# Mutating a minibinder against single-stranded DNA-binding protein

Target, single-stranded DNA-binding protein: MTDINTVIVVGRLTRDAELKYTTTGTAVSHLSIAVNRSRKTGDQWTDEVSYFDVTLWGKSAESLQQYLIKGKQIAVEGELRQERWEKDGQKQSKVTINARNLQLLGGGSGGGGTGRPPQKQTGGYSPEASSEEGADYHEKFEDDIPF

Starting binder: DSHYYYHSPAGFRRLRRRVRRLKRRGEYERARRLKDEAVRDYGYFIRNTRRMINVFEDALLRLRDPRQRRVILDAAYEARYQLAMLEYYAALAQ

In silico complex, binder last:
């Protein structure tokens, strides 16, 4: 019997993801995300930040590596995992989120983020516009050709 | 390296260029294997993205805080955009 264990969080990476490989060649990425919680006291808002370690495995870890940079907002769905070990005779434990799914969200990390201005150009259809996700969302798909 | 292909139009174009380069060099079996791998990987990311959309939509049935709902609505929108991209490029890869 497996008990219910699921978590959904949205947060921002505190540093670039650390990609590694197991001895069997499986990719694993170690993430740290900051998750804000706003609290209202009277008319004042205060913020509390929690930091969660996230482990992402396999193809997603490899394929997302270049996008998992400091400041990137992500959504994670997964389960809580407790790791335990001993160090110098003392019991240690750590709770991490083992990601089943990870979704990249919005633009905008430290390097100027999504700072692309609204497009008002003539033509409208600019096939060369993008190197990245900015204005590409709505214009680039239709003219690509097959292998 | 190949793992950067599946999350943007530029990534698809890089993958396509690599397949075409292999074909120009006469390495047709390698080109076929790269194409077949890409088709499988698109399928993998399509399924994962659909699952995440379901997670977001289910969360909206339970969340009442307008701020949290807005975050999830934005996430769902982004996921649906990614799904459309993945499905489009998966079809082109076949």
């Amino acid at each position: 019997m497996t008990d219910i264990n699921t978590v959904i969080v949205v947060g921002r990476l505190t540093r670039d993801a650390e990609l590694k490989y197991t001895t069997t060649g499986t990719a694993v990425s170690h993430l740290s995300i900051a998750v804000n919680r706003s609290r209202k006291t009277g008319d004042q808002w205060t913020d509390e930040v929690s930091y969660f370690d996230v482990t992402l495995w396999g193809k997603s870890a490899e394929s997302l590596q270049q996008y998992l940079i400091k400041g990137k907002q992500i959504a994670v769905e997964g389960e809580l995992r407790q790791e335990r070990w001993e160090k110098d005779g003392q019991k240690q434990s750590k709770v991490t989120i083992n990601a089943r799914n990870l979704q990249l969200l919005g633009g905008g990390s430290g390097g100027g983020g999504t700072g692309r201005p609204p497009q008002k150009q003539t033509g409208g259809y600019s096939p060369e516009a993008s190197s990245e996700e900015g204005a590409d969302y709505h214009e680039k798909f239709e003219d690509d050709i097959p292998f | 390296d190949s793992h950067y292909y599946y999350h943007s139009p530029a990534g698809f174009r890089r993958l396509r260029r690599r397949v075409r380069r292999l074909k120009r060099r006469g390495e047709y079996e390698r080109a076929r294997r790269l194409k077949d791998e890409a088709v499988r990987d698109y399928g993998y990311f399509i399924r994962n993205t659909r699952r995440m959309i379901n997670v977001f939509e289910d969360a909206l049935l339970r969340l009442r805080d307008p701020r949290q709902r807005r975050v999830i609505l934005d996430a769902a929108y982004e996921a649906r955009y990614q799904l459309a991209m993945l499905e489009y490029y998966a079809a082109l890869a076949q």

All structures and outcomes here reflect a prediction model's view of the interface, and none was measured in a laboratory.

1. H3Y, in the binder's N-terminal loop, left predicted binding unchanged. The histidine had hydrogen-bonded to target E62 and rested against target S63. In a shifted pose, the tyrosine still touched target E62 but hydrogen-bonded to target Y21. One polar contact may simply have replaced another, and the starting sequence remained the working design.

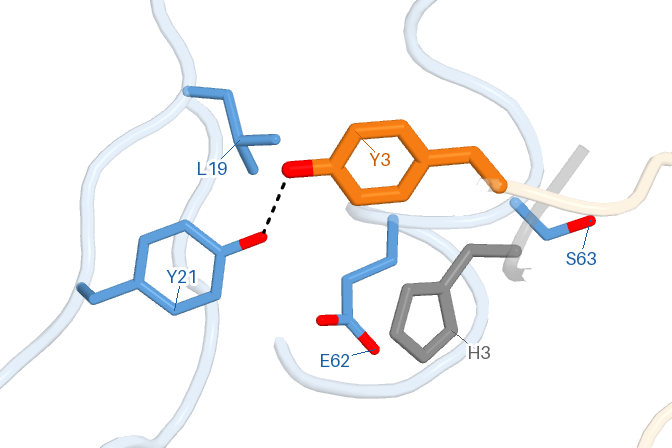
H3Y, with the old side chain in gray, the new one in orange, and target residues including Y21, E62 and S63 in blue. These views use one predicted model apiece and draw its polar contacts as dashes; the text follows the consensus of the predictions, so the two can differ.

2. Y4E, in the same loop, was predicted to be tolerated, with no gain. The tyrosine had lain against target Q65 and Q66, whereas the glutamate met target S63 and Q66. This polar patch apparently had no particular need for an aromatic ring. The mutation was not kept.

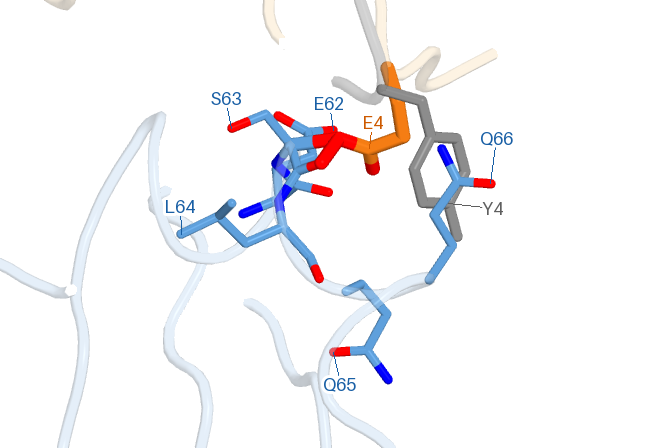
Y4E beside target S63, Q65 and Q66.

3. With Y44F, in helix 2, predicted affinity rose. Both rings lay against target K59, although the pose shifted and binder V71 lost contact with target V10. Phenylalanine lacks the hydroxyl and may better suit the hydrocarbon part of the lysine, but the contacts gave no clear reason for the gain. This variant became the working design.

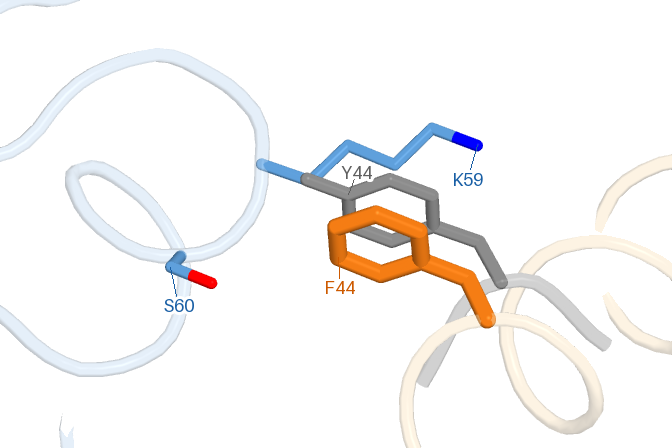
Y44F with target K59 and S60.

4. F56Y in helix 2, together with A84D in helix 3, was superior by the score. Binder Y56 kept the ring's contacts with target A75 and Q103, reached target I8 and added a hydrogen bond to target Q103. As the pose adjusted, helix 3 gained hydrogen bonds to target Q103 and the target L104 backbone, and binder V71 returned to target V10. Binder position 84 had no lasting contact before or after. Tyrosine plausibly suited this mixed polar and nonpolar strand surface, though its effect was not isolated. Both mutations were carried forward.

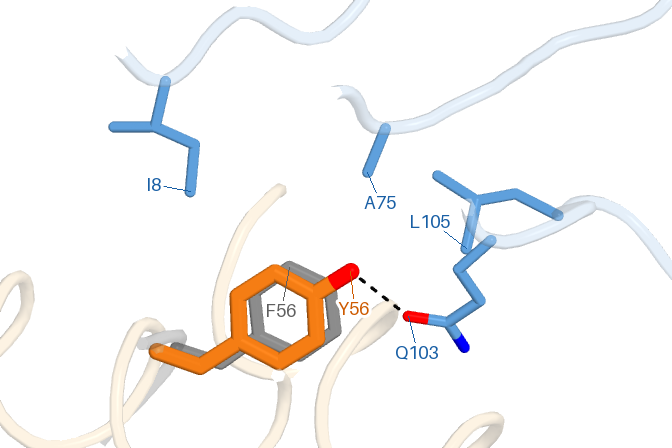
F56Y among target I8, A75, Q103 and L105.

5. The helix 2 pair N48H and V55Y was predicted to be severely damaging. Binder N48 had touched target N101 and made a backbone hydrogen bond to it, while binder V55 had fitted against target I8 and E77. The variant could not be placed reliably, so its contacts were unknown. The larger side chains may have crowded the target's strands, and the pair was discarded.

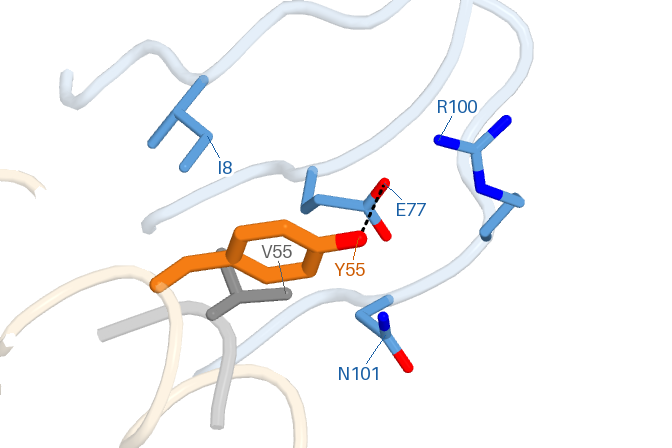
V55Y with target I8, E77, R100 and N101.

6. Reverting helix 2 with Y56F while adding Y77R in helix 3 reduced predicted binding. Binder F56 retained only target A75, giving up target I8 and the hydrogen bond to target Q103. Binder position 77 merely grazed the target in either form. This supported a role for the hydroxyl of binder Y56, although the arginine could also have contributed. The working design kept both tyrosines.

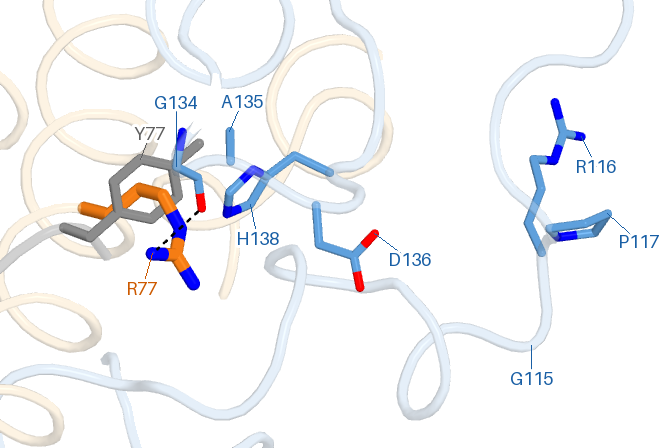
Y77R near target G115, R116 and G134.

7. Predicted affinity fell sharply with K23L in helix 1 and F45Y in helix 2. Binder K23 had hydrogen-bonded to the backbone of target F147, which a leucine side chain cannot do. Binder F45 had nestled against target K59, S60 and S63, and tyrosine exchanged that packing for a hydrogen bond to target S63. Either loss could explain the fall, and neither mutation was retained.

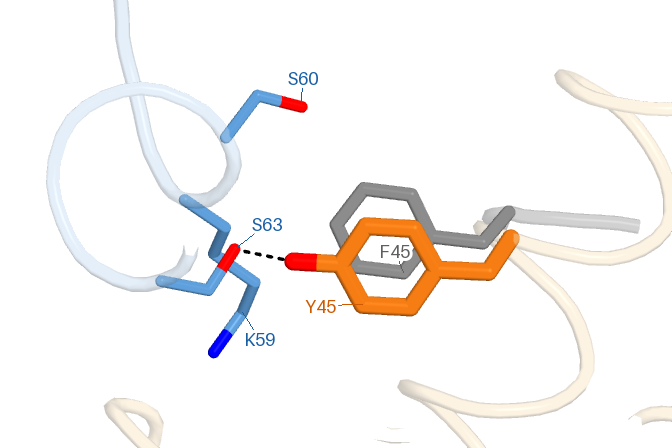
F45Y beside target K59, S60 and S63.

8. D84W and L92W, both in helix 3, were about level with the working design by the score. Neither tryptophan found a lasting partner, and the contact of binder L92 with target D144 disappeared. The pose moved, with gains and losses elsewhere that may have balanced. Added bulk seemed to offer little at these sites, and the variant was set aside.

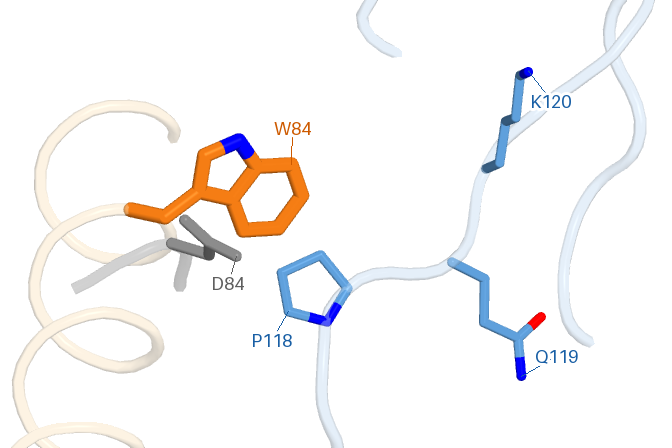
D84W with target P118, Q119 and K120.

9. The helix 2 variant A38L was expected to be a weaker binder. Alanine had only brushed target F147, and leucine made fuller contact with it, but binder L15 lost its own hold on that ring. The larger side chain may have displaced existing packing more than it added to it. Alanine stayed.

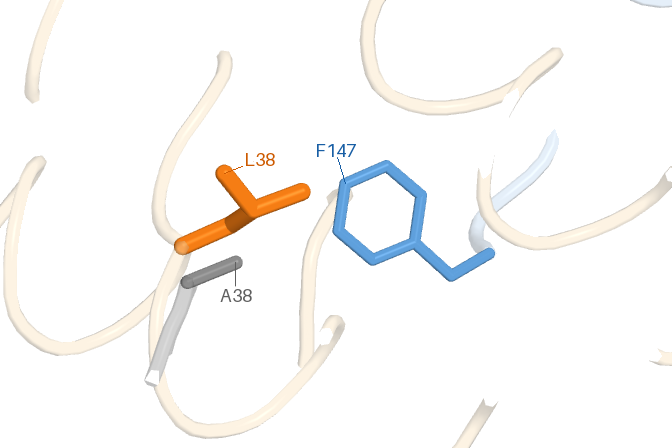
A38L next to target F147.

10. R16K in helix 1, combined with M52F in helix 2, was far inferior by the score. Binder R16 had hydrogen-bonded to the backbone of target D143 and I145 and touched target F147, whereas lysine formed a salt bridge with target E142. Binder F52 kept the methionine's contacts with target A75, V76, E77 and N101 and added target L102 and Q103 in an altered pose. A rigid ring may have fitted less well than flexible methionine, or the arginine's bonds may have been missed. Both mutations were dropped.

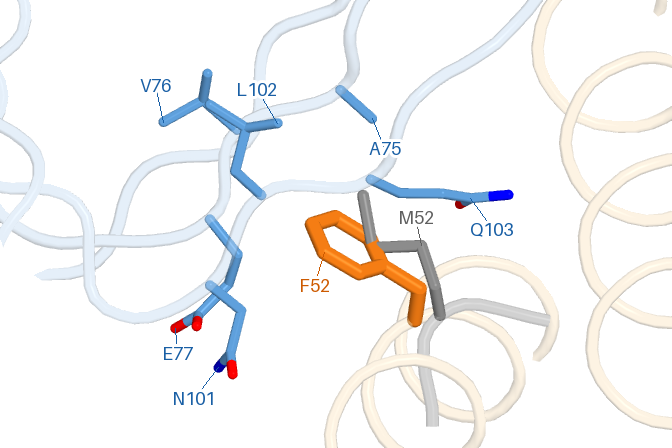
M52F among target A75, V76, E77, N101, L102 and Q103.

11. Predicted binding was unchanged by H3N in the N-terminal loop. Histidine had hydrogen-bonded to target Y21 and touched target E62. After a shift in pose, asparagine lay against target Q66 and made a backbone hydrogen bond to target Y67. As with H3Y, the loop seemed able to trade partners at little cost, and histidine was retained.

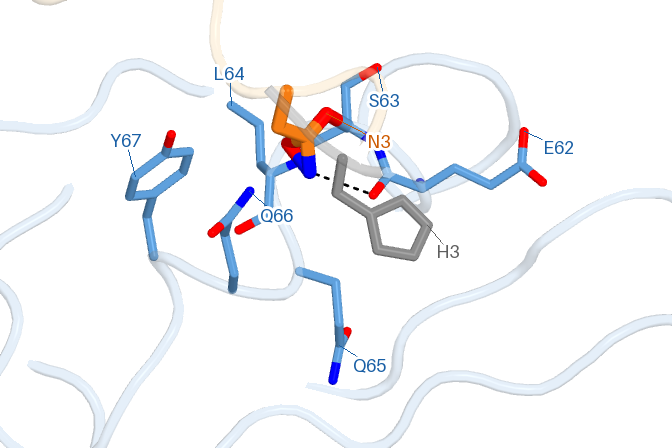
H3N near target E62, Q66 and Y67, with the old binder laid onto the new pose.

12. With E37D in helix 2 and Y77Q in helix 3, predicted affinity fell. Binder E37 had formed a salt bridge with target K59, but aspartate made no persistent contact. Binder position 77 stayed peripheral as the pose changed. Aspartate keeps the charge on a shorter side chain, so lost reach was a plausible cause, though the glutamine could not be excluded. The working design stood.

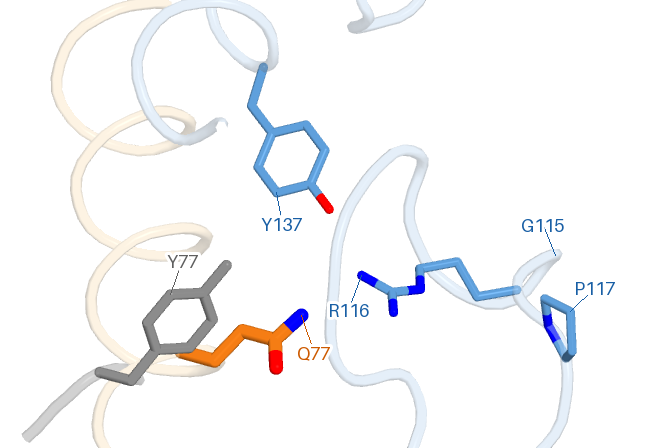
Y77Q with target G115, R116 and Y137.

13. Y4E in the N-terminal loop, now paired with L92N in helix 3, improved predicted binding. Binder position 4 lost its backbone hydrogen bond to target S63 and only skimmed target Q66 and Y67, while binder position 92 let go of target D144. In the new pose, binder H7 hydrogen-bonded to target S63 and settled against target S63 and L64, so the benefit may have been indirect. Y4E alone had been neutral in the starting sequence, but that different background left the credit unresolved. Both mutations entered the working design.

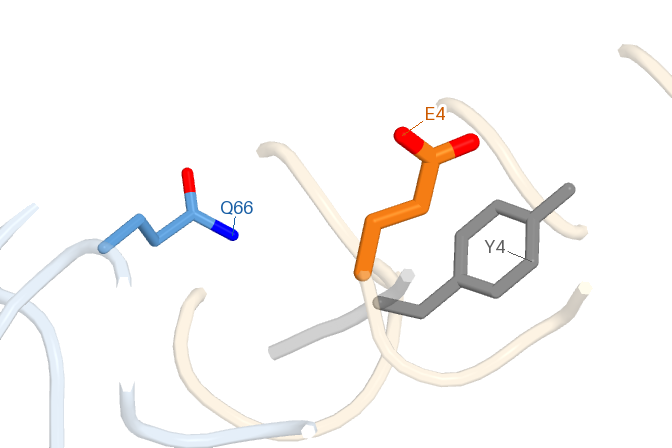
Y4E near target Q66, with the old binder laid onto the new pose.

14. The variant carrying P9L in helix 1 and Y56A in helix 2 was expected to be a much weaker binder. Binder P9 had rested on target D143 and D144, and binder Y56 had engaged target I8, A75 and Q103. No trustworthy arrangement of the new complex emerged. Removing both ring and hydroxyl probably cost an anchor, although replacing the proline may also have mattered. The pair was rejected.

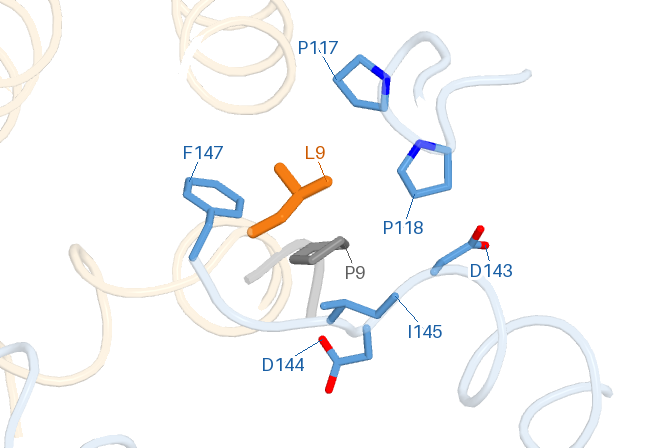
P9L near target D143, D144 and F147, with the variant laid onto the earlier design's pose.

15. P9E and R16K, both in helix 1, were predicted to be damaging. Glutamate abandoned the proline's contacts with target D143 and D144 and only grazed target K120. Binder K16 reached target F147, where the arginine by now had no stable contact, but the pose shifted and binder H7 and A10 lost backbone hydrogen bonds to the target's tail. Repulsion between glutamate and this acidic tail was a reasonable but unproven explanation. Neither mutation was kept.

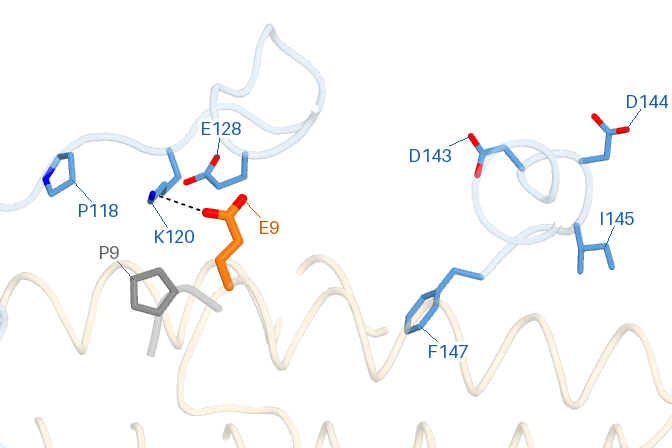
P9E with target K120, D143, D144 and F147.

16. Y88F, in helix 3, left predicted affinity about where it was. The pose moved, but neither ring engaged the target consistently, which suggested that the hydroxyl contributed little to the interface. The working design kept its tyrosine.

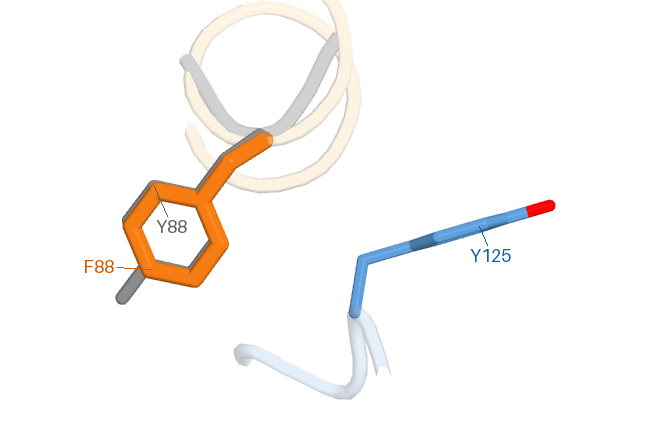
Y88F and target Y125, with the old binder laid onto the new pose.

17. F44D with R51Q, both in helix 2, greatly reduced predicted binding. Binder F44 had lain along target K59, whereas aspartate scarcely reached it despite the complementary charge. Binder Q51 made closer contact with target N101 than arginine had, but binder H7 came away from target S63 and L64 as the pose changed. Lost nonpolar packing may have been responsible, as might a more negative binder facing a target with an acidic tail. The variant was discarded.

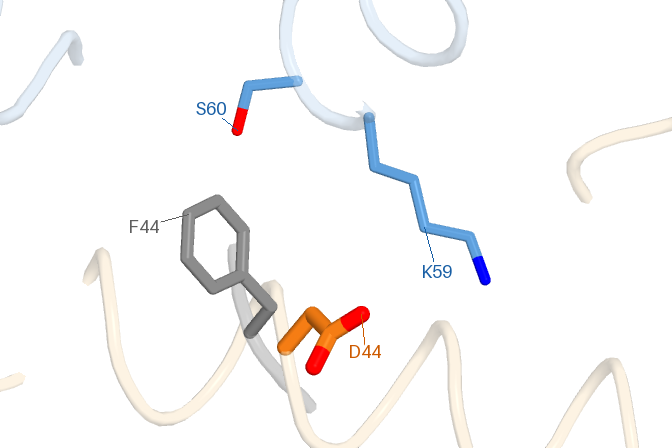
F44D beside target K59 and S60.

18. R16I in helix 1 and I72R in helix 3 together were markedly inferior by the score. Binder R16 had lacked a regular partner, binder I72 had only brushed target I8, and the variant could not be positioned with confidence. The contacts therefore did not explain the result, although a charge at a hydrophobic site might have disturbed the binder's helices. Neither mutation was adopted.

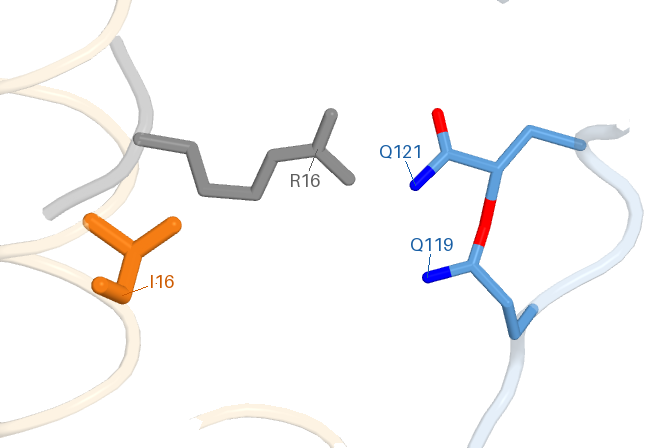
R16I near target Q119 and Q121, with the variant laid onto the earlier design's pose.

The best design overall was variant 13, which carried Y4E, Y44F, F56Y, A84D and L92N. It was far superior to the start by the score, and its interface was predicted with confidence.

Final binder: DSHEYYHSPAGFRRLRRRVRRLKRRGEYERARRLKDEAVRDYGFFIRNTRRMINVYEDALLRLRDPRQRRVILDAAYEARYQLDMLEYYAANAQ

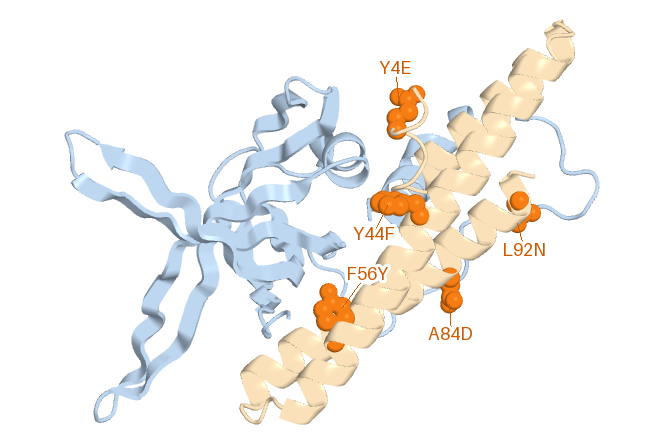
The final complex, with the target in pale blue, the binder in pale orange and the side chains that differ from the start as orange spheres.

On the target's strands, the predictions favored nonpolar packing supported by hydrogen bonds. Binder position 56 was best served by tyrosine, which met target I8 and A75 and bonded to target Q103. Beside it sat flexible binder M52 and compact V55. From helix 3, small nonpolar V71 and A75 met target V10 and L105, while binder Q82 and R67 supplied hydrogen bonds.

At the target's helix, the favored arrangement surrounded target K59 with binder F44, F45 and acidic D41, and placed binder H7 against target S63 and L64. At the tail, binder P9 lay against target D143 and D144, while binder H7, M85, L86 and Y89 gathered around target F147. Binder positions 3, 4, 84, 88 and 92 accepted the substitutions tried.

The predictions disfavored leucine at binder position 38. They also disfavored variants with larger rings at binder positions 48, 52 or 55, tyrosine at 45, acids at 9 or 44, a shorter acid at 37, arginine at 72, or no tyrosine at 56, although each of these warnings came from paired mutations and could not be assigned to one change alone.